The surface that this binder covered on its target, a DUF2202 domain-containing protein, was mostly helical, with loops at its edge. It mixed nonpolar side chains with polar and charged ones. The binder was a helical minibinder of 68 residues. Every structure and binding outcome described here was predicted by computation, not measured.

Target sequence: MEVADLTYPAAQLPSSVATALDLALDDEYKALATYQATVESLGAVRPFIMIIRAEEQHIAALKALYDKYSLEIPANRWLGNIASPSTLQQACSDGVQAEIANAALYQEQLLPQVVQYPDITSVFMALSQASEQKHLPAFEKCQ

Starting binder sequence: QPPFSPRELEIRFKAFLAELAGPNKRGRTLEDMSDEEIEALVRRLWRKYFGPPSPDLRFAIKAAKLLR

In silico complex, binder last:
């Protein structure tokens, strides 16, 4: 069977786009590792148990993009390497700051690099909005 | 030949996402929708802003489910 489709102009990603994927995944990895460390220290407390599940879904969506573009998926370098705060209030305050930074990363740095890639843009916009509109308010309630 | 310039893509994506994420005319949002309703919505809005389906559509559907 011959190739009949219109070739995507970016069958191989530019380095700036591949870097944006790596930065997105690393930040989601850090969030997962941080919130898991909190649950290990403080127990299965809200909002951490719900946000951990969301972070796992975020990571899976990013990995699907790596698979589409045949990119090697980096390991999570943060697992086991993040100290937990001693109180829920501090963990939530740290979560607020992390989610603000995560949303800003997407909006200010990563999304401009991927505007020509609707698949990547769709995922990045969803992750940015989840941080800003779901996770951040949840952490604000317990800080 | 790509159907849209980078500037046109940006404009269309912002409009697409704004309509996807906001309440519809009946006040419903993604939070209120089943998977099947989300997929139908994404397919309709994709056609509106981008034209025929493409392989990218599955990622737009995934993104909409994450936004729920």
């Amino acid at each position: 069977m011959e190739v009949a489709d219109l070739t995507y102009p970016a069958a191989q990603l530019p380095s700036s786009v591949a870097t944006a994927l790596d930065l997105a995944l690393d930040d989601e990895y850090k969030a997962l590792a941080t919130y898991q460390a909190t649950v290990e220290s403080l127990g299965a407390v809200r909002p951490f148990i719900m946000i951990i599940r969301a972070e796992e879904q975020h990571i899976a969506a990013l990995k699907a993009l790596y698979d589409k573009y045949s990119l090697e998926i980096p390991a999570n370098r943060w697992l086991g390497n993040i100290a937990s705060p001693s109180t829920l209030q501090q963990a939530c305050s740290d979560g607020v700051q992390a989610e603000i930074a995560n949303a800003a990363l997407y909006q200010e740095q990563l999304l401009p690099q991927v505007v020509q890639y609707p698949d990547i843009t769709s995922v990045f916009m969803a992750l940015s909005q989840a941080s800003e509109q779901k996770h951040l308010p949840a952490f604000e309630k317990c800080q | 030949q790509p159907p849209f310039s980078p500037r046109e893509l940006e404009i269309r994506f912002k409009a697409f996402l704004a309509e996807l994420a906001g309440p519809n005319k009946r006040g419903r949002t993604l939070e209120d929708m089943s998977d099947e309703e989300i997929e139908a919505l994404v397919r309709r809005l994709w056609r509106k802003y981008f034209g025929p389906p493409s392989p990218d559509l599955r990622f737009a559907i995934k993104a909409a489910k994450l936004l729920r």

Binder helix 3 lay across target residues from Q57 to K68 and from P118 to K134, while helix 1 met Q116, P118, T121 and M125. Each trial made swaps in the parent sequence, meaning the best binder so far, and was judged against it.

## Trial 1: F59->H

The swap F59->H in helix 3 was expected to reduce affinity sharply. Phenylalanine had rested against target A64, L65, K68, D119 and V123, whereas the histidine variant could not be placed reliably. A smaller, more polar ring probably suited this partly nonpolar pocket poorly.

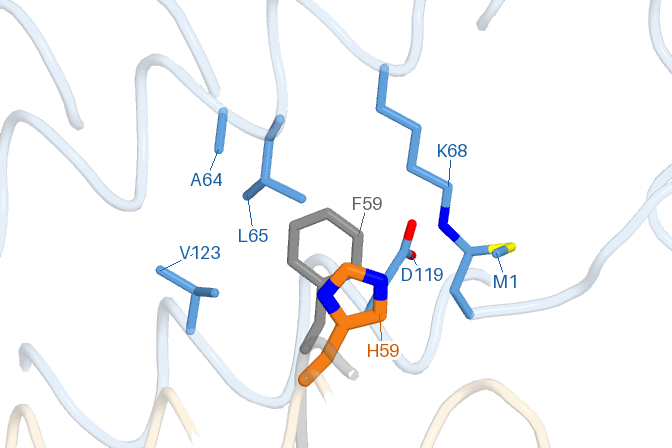
F59->H is shown with target A64, L65, K68, D119 and V123, with the old side chain gray, the new one orange and target residues blue. Each close-up shows one of several predicted models, with close polar atoms joined by dashes; the text goes by what most predictions agree on, which may be fewer bonds.

## Trial 2: A63->L

With A63->L, also in helix 3, a large loss of affinity was predicted. Alanine had sat against target S122, and leucine left no convincing bound arrangement. The helices may have approached too closely here to admit a longer side chain.

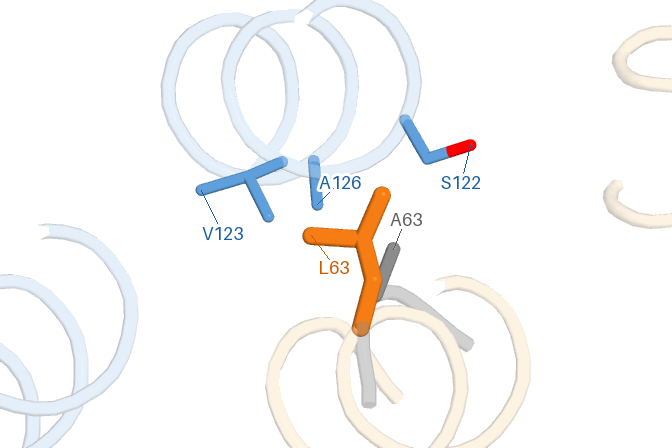
A63->L is overlaid on the parent pose near target S122, V123 and A126.

## Trial 3: D56->N

D56->N, early in helix 3, was expected to reduce affinity. Aspartate had formed a salt bridge with target K68 and a hydrogen bond to Y8. Asparagine hydrogen-bonded to K68 and still touched P118 and D119, but lost Y8. Losing that contact and the charge pair apparently outweighed any relief from repulsion by target D119.

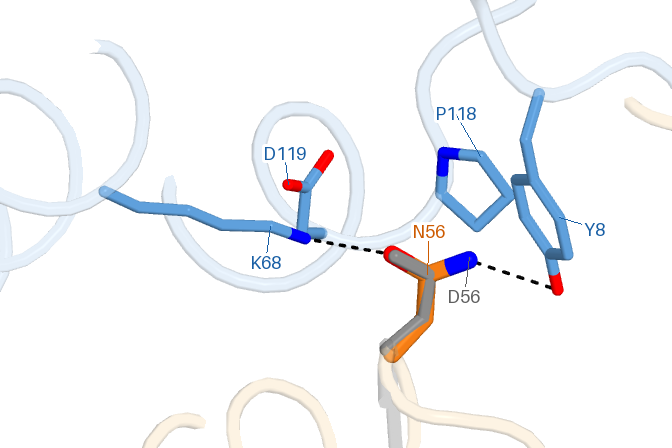
D56->N appears among target Y8, K68, P118 and D119.

## Trial 4: F13->H

In helix 1, F13->H was expected to enhance affinity, and it entered the parent sequence. Both rings lay against target P118 and T121. Elsewhere, binder K14 gained contact with target M125, and binder K62 lost target A61. These small changes did not clearly explain the gain.

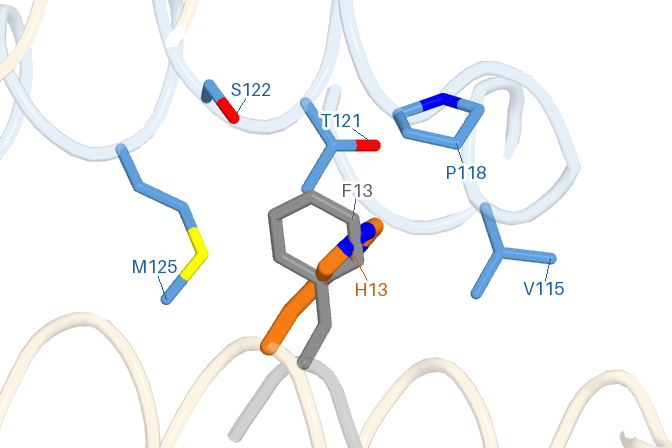
F13->H is shown beside target V115, P118, T121, S122 and M125.

## Trial 5: L67->P

Predicted affinity fell steeply with L67->P at the end of helix 3. Leucine had touched target A126 and Q129, with a backbone hydrogen bond to K134, but the variant had no dependable placement. Proline lacks an amide hydrogen and restricts the backbone, so it may have distorted the helix end while removing leucine's packing.

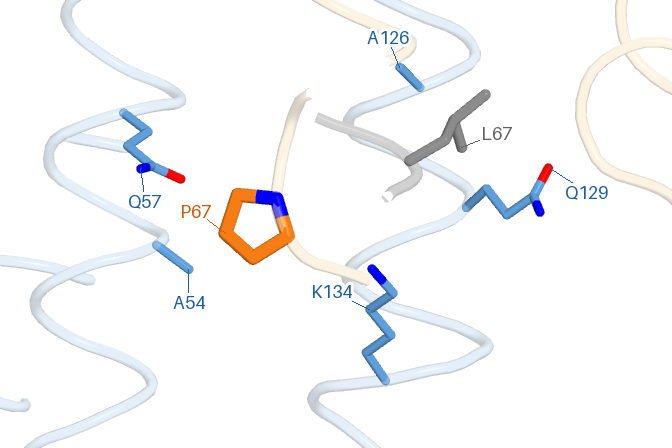
L67->P is overlaid on the parent pose near target A126, Q129 and K134.

## Trial 6: L17->I

The helix 1 swap L17->I was expected to enhance affinity greatly and was carried forward. Isoleucine contacted target M125, as leucine had. Binder L9 gained target V115, while binder K14 left M125. Branching nearer the backbone may have adjusted the seating of helix 1, though the contacts hardly accounted for so large an effect.

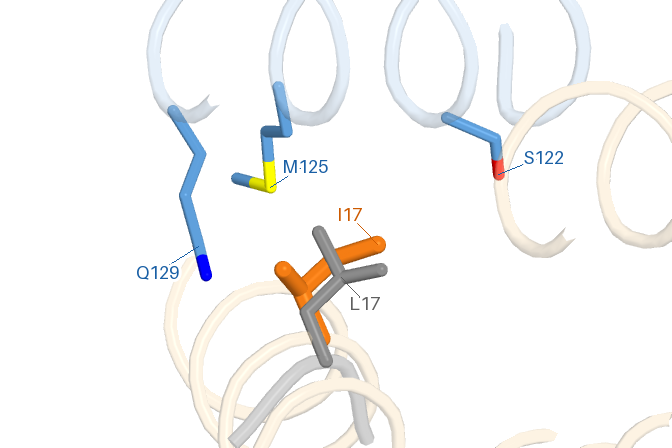
L17->I appears with target S122, M125 and Q129.

## Trial 7: L67->F

L67->F was expected to reduce affinity severely. Phenylalanine preserved the contacts with target A126 and Q129 and the backbone hydrogen bond to K134, while binder E10 replaced L9 against target V115. The contacts left the loss unexplained, although a rigid ring might have fitted less comfortably than leucine.

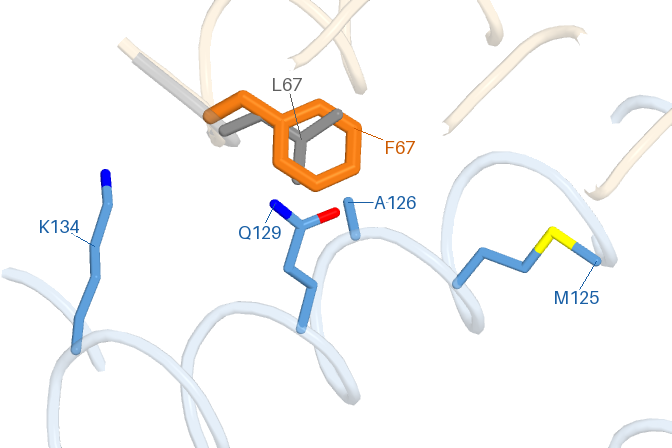
L67->F is shown against target M125, A126, Q129 and K134.

## Trial 8: L66->D

A large drop in expected affinity followed L66->D in helix 3. Leucine had covered target Q57, H58 and A126, and with aspartate no trustworthy complex emerged. A short, charged side chain probably lost that packing and would have been costly to shield from water.

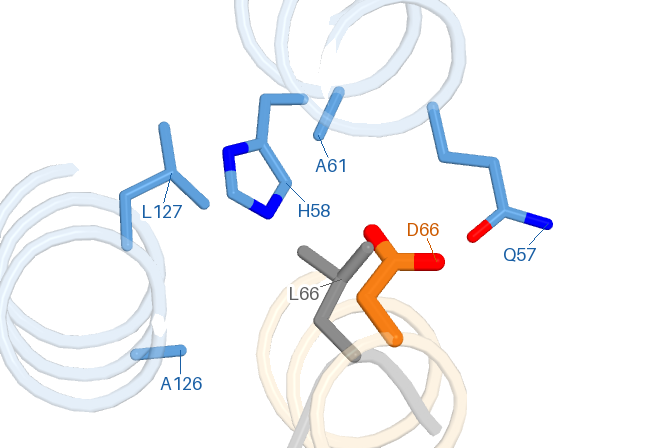
L66->D appears near target Q57, H58, A61, A126 and L127.

## Trial 9: D56->Y

The swap D56->Y was expected to reduce affinity. In the parent sequence, aspartate paired with target K68 despite the nearby negative charge of D119. Tyrosine leaned on target P118 and D119 but gave up the salt bridge. As with asparagine, a neutral residue seemed a poor exchange for the acid.

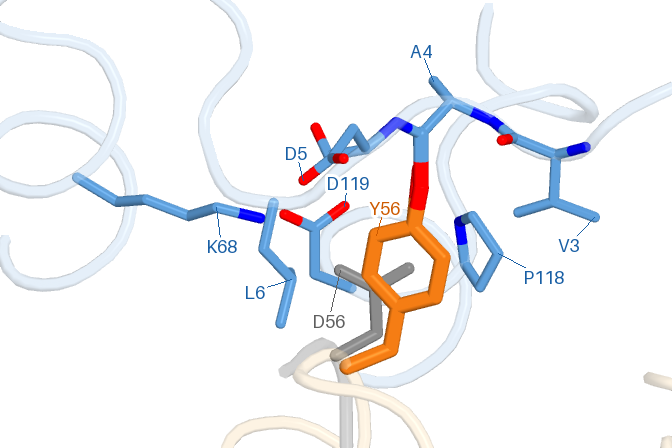
D56->Y is shown with target D5, L6, K68, P118 and D119.

## Trial 10: F59->S and R68->Q

Together, F59->S and R68->Q were expected to reduce affinity greatly. Serine kept target D119 but no longer reached A64, L65, K68 or V123. At the binder's tail, glutamine retained arginine's backbone hydrogen bond to target K134. The emptied pocket was the likelier cause, consistent with trial 1, although neither swap was tested alone.

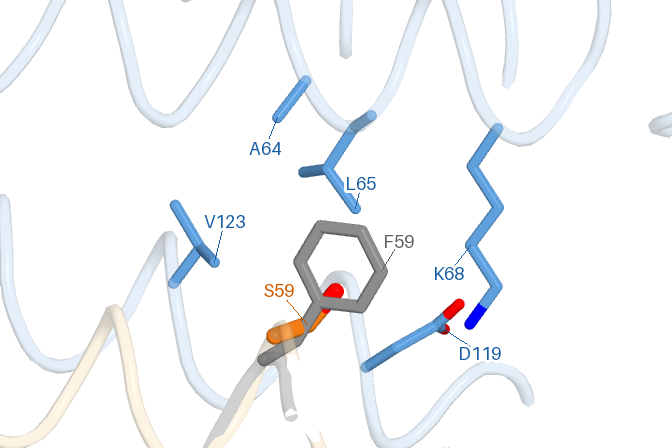
F59->S appears among target A64, L65, K68, D119 and V123.

## Trial 11: H13->F and R58->A

Pairing H13->F with R58->A was expected to leave affinity about the same, and neither was kept. Phenylalanine maintained contact with target P118, T121 and M125 but lost a hydrogen bond that histidine by now made to S122. In helix 3, binder R58 had only grazed target K68, and alanine made no lasting contact.

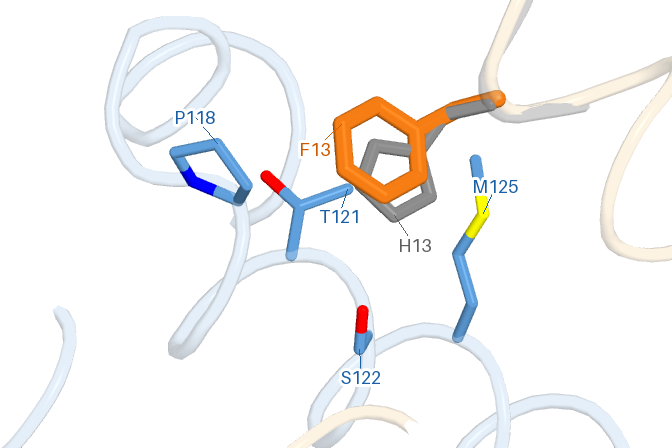
H13->F is shown beside target P118, T121, S122 and M125.

## Trial 12: H13->F

On its own, H13->F was expected to reduce affinity. Phenylalanine touched target P118, T121, S122 and M125 but could not replace histidine's hydrogen bond to S122. Along with trial 4, this suggested that a polar ring suited the site. The contacts did not reveal why the same swap was tolerated alongside R58->A.

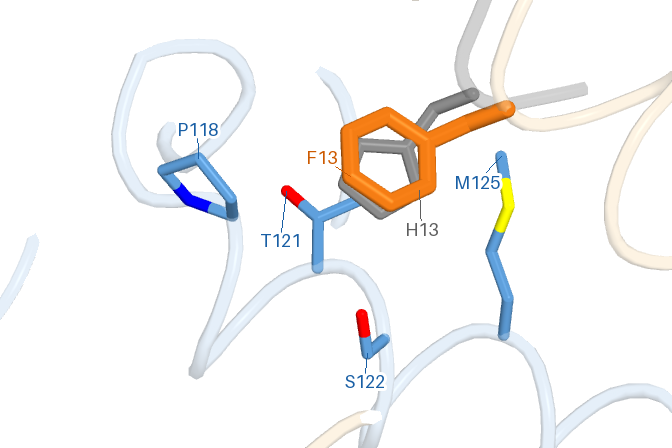
The single swap H13->F appears with target P118, T121, S122 and M125.

## Trial 13: I17->F and D56->E

The combination of I17->F and D56->E was expected to enhance affinity, and both joined the parent sequence. Where isoleucine had met only target M125, phenylalanine also reached A126 and Q129. Glutamate gave up the salt bridge to target K68, hydrogen-bonded to the backbone of L6 and lay against L6, P118 and D119, though near the like charge of D5.

Binder H13 gained packing against target S122 and lost M125, while binder L9 and W46 lost target V115 and P118, respectively. The greater reach of either new side chain could have helped, but their contributions were not separated.

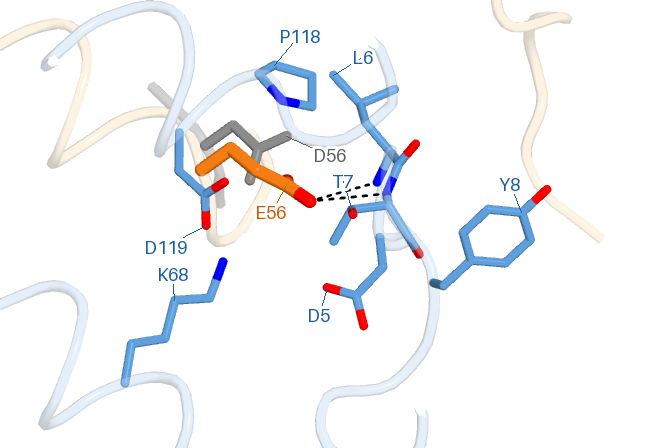
D56->E is shown with target D5, L6, Y8, K68, P118 and D119.

## Trial 14: A63->M

A63->M was expected to reduce affinity drastically. Methionine met target A61 and V123 instead of S122, and the binder shifted. Despite some new contacts, binder F59 lost target V123, and binder L66 left target A126 for A60 and A61. The added bulk probably pushed helix 3 out of its seat.

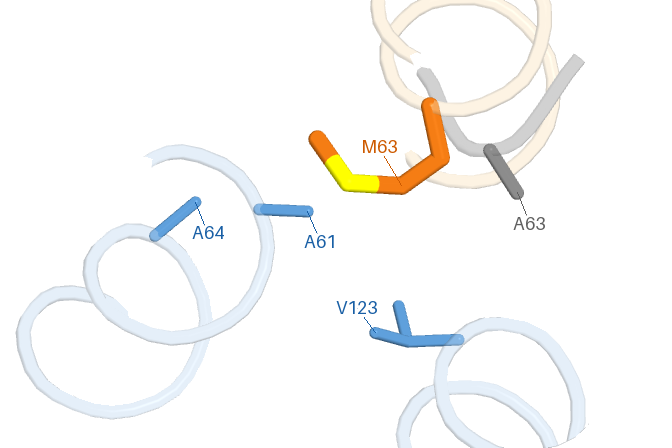
A63->M appears near target A61, A64 and V123, with the old binder overlaid on the new pose.

## Trial 15: A63->V

For A63->V, the prediction was a large reduction in affinity. Valine touched target V123 in place of S122, and the binder moved again. New salt bridges formed, but helix 1 lost contacts with target Q116 and T121. Taken with leucine and methionine, this implied that even a modest enlargement of alanine was too much.

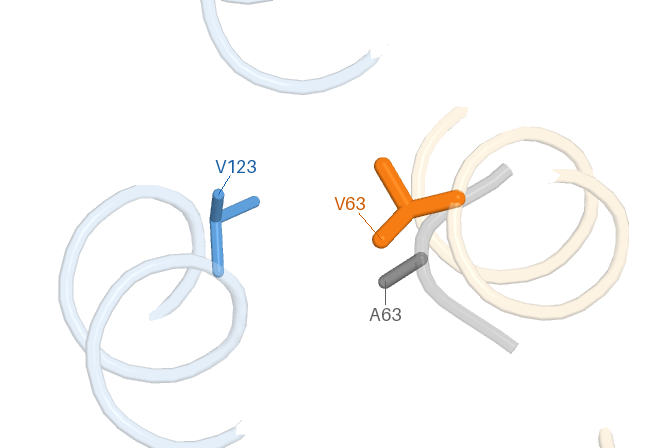
A63->V is shown by target V123, with the old binder overlaid on the new pose.

## Trial 16: R58->S

R58->S was expected to leave affinity essentially unchanged and was not adopted. Arginine had merely brushed target K68, and serine found no consistent partner. Binder H13 regained target M125, while binder E56 paired with target K68 but approached the like charge of D119. Position 58 thus appeared peripheral.

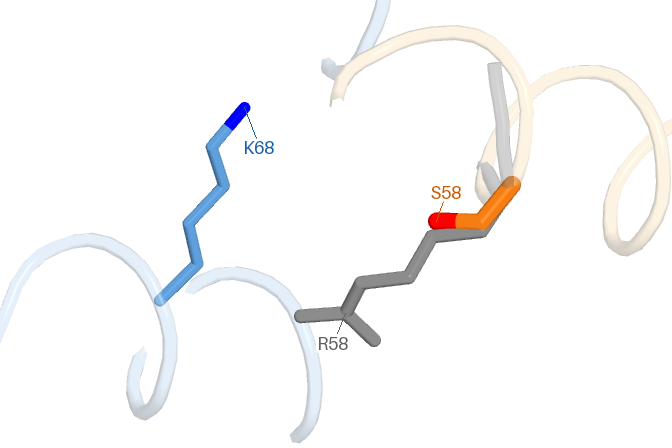
R58->S appears beside target K68.

## The final design and the target's preferences

The best design came from trial 13 and differed from the start by F13->H, L17->F and D56->E. Its predicted affinity was far higher than that of the starting binder.

Final binder sequence: QPPFSPRELEIRHKAFFAELAGPNKRGRTLEDMSDEEIEALVRRLWRKYFGPPSPELRFAIKAAKLLR

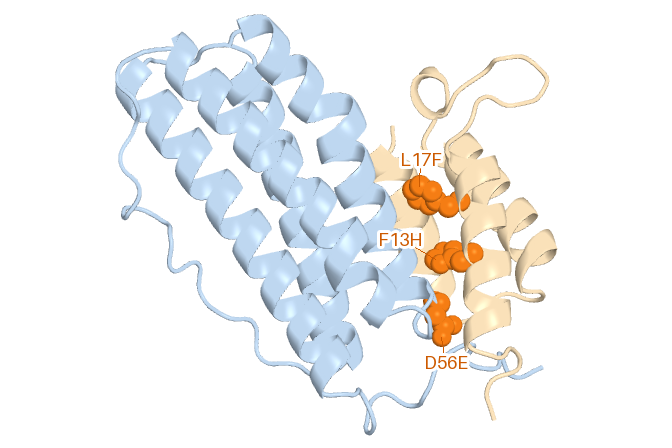
The whole final complex is shown with the target pale blue, the binder pale orange and the side chains that differ from the start as orange spheres.

The predictions favored a closely fitted, nonpolar face on binder helix 3. It carried phenylalanine at 59 against target A64, L65 and V123, a small alanine at 63 against S122, and leucines at 66 and 67 around A126. Position 56 did best with an acid, either aspartate paired with target K68 or, alongside binder F17, glutamate reaching the backbone of target L6.

On helix 1, they favored histidine at 13, able to hydrogen-bond to target S122, and a hydrophobic residue at 17 against target M125. Shape mattered there: isoleucine surpassed leucine, and phenylalanine did better still when combined with binder E56. Position 58 appeared tolerant of small side chains.

The predictions argued against a smaller polar residue at 59, extra bulk at 63, a negative charge at 66, proline or phenylalanine at 67, and neutral replacements for the acid at 56.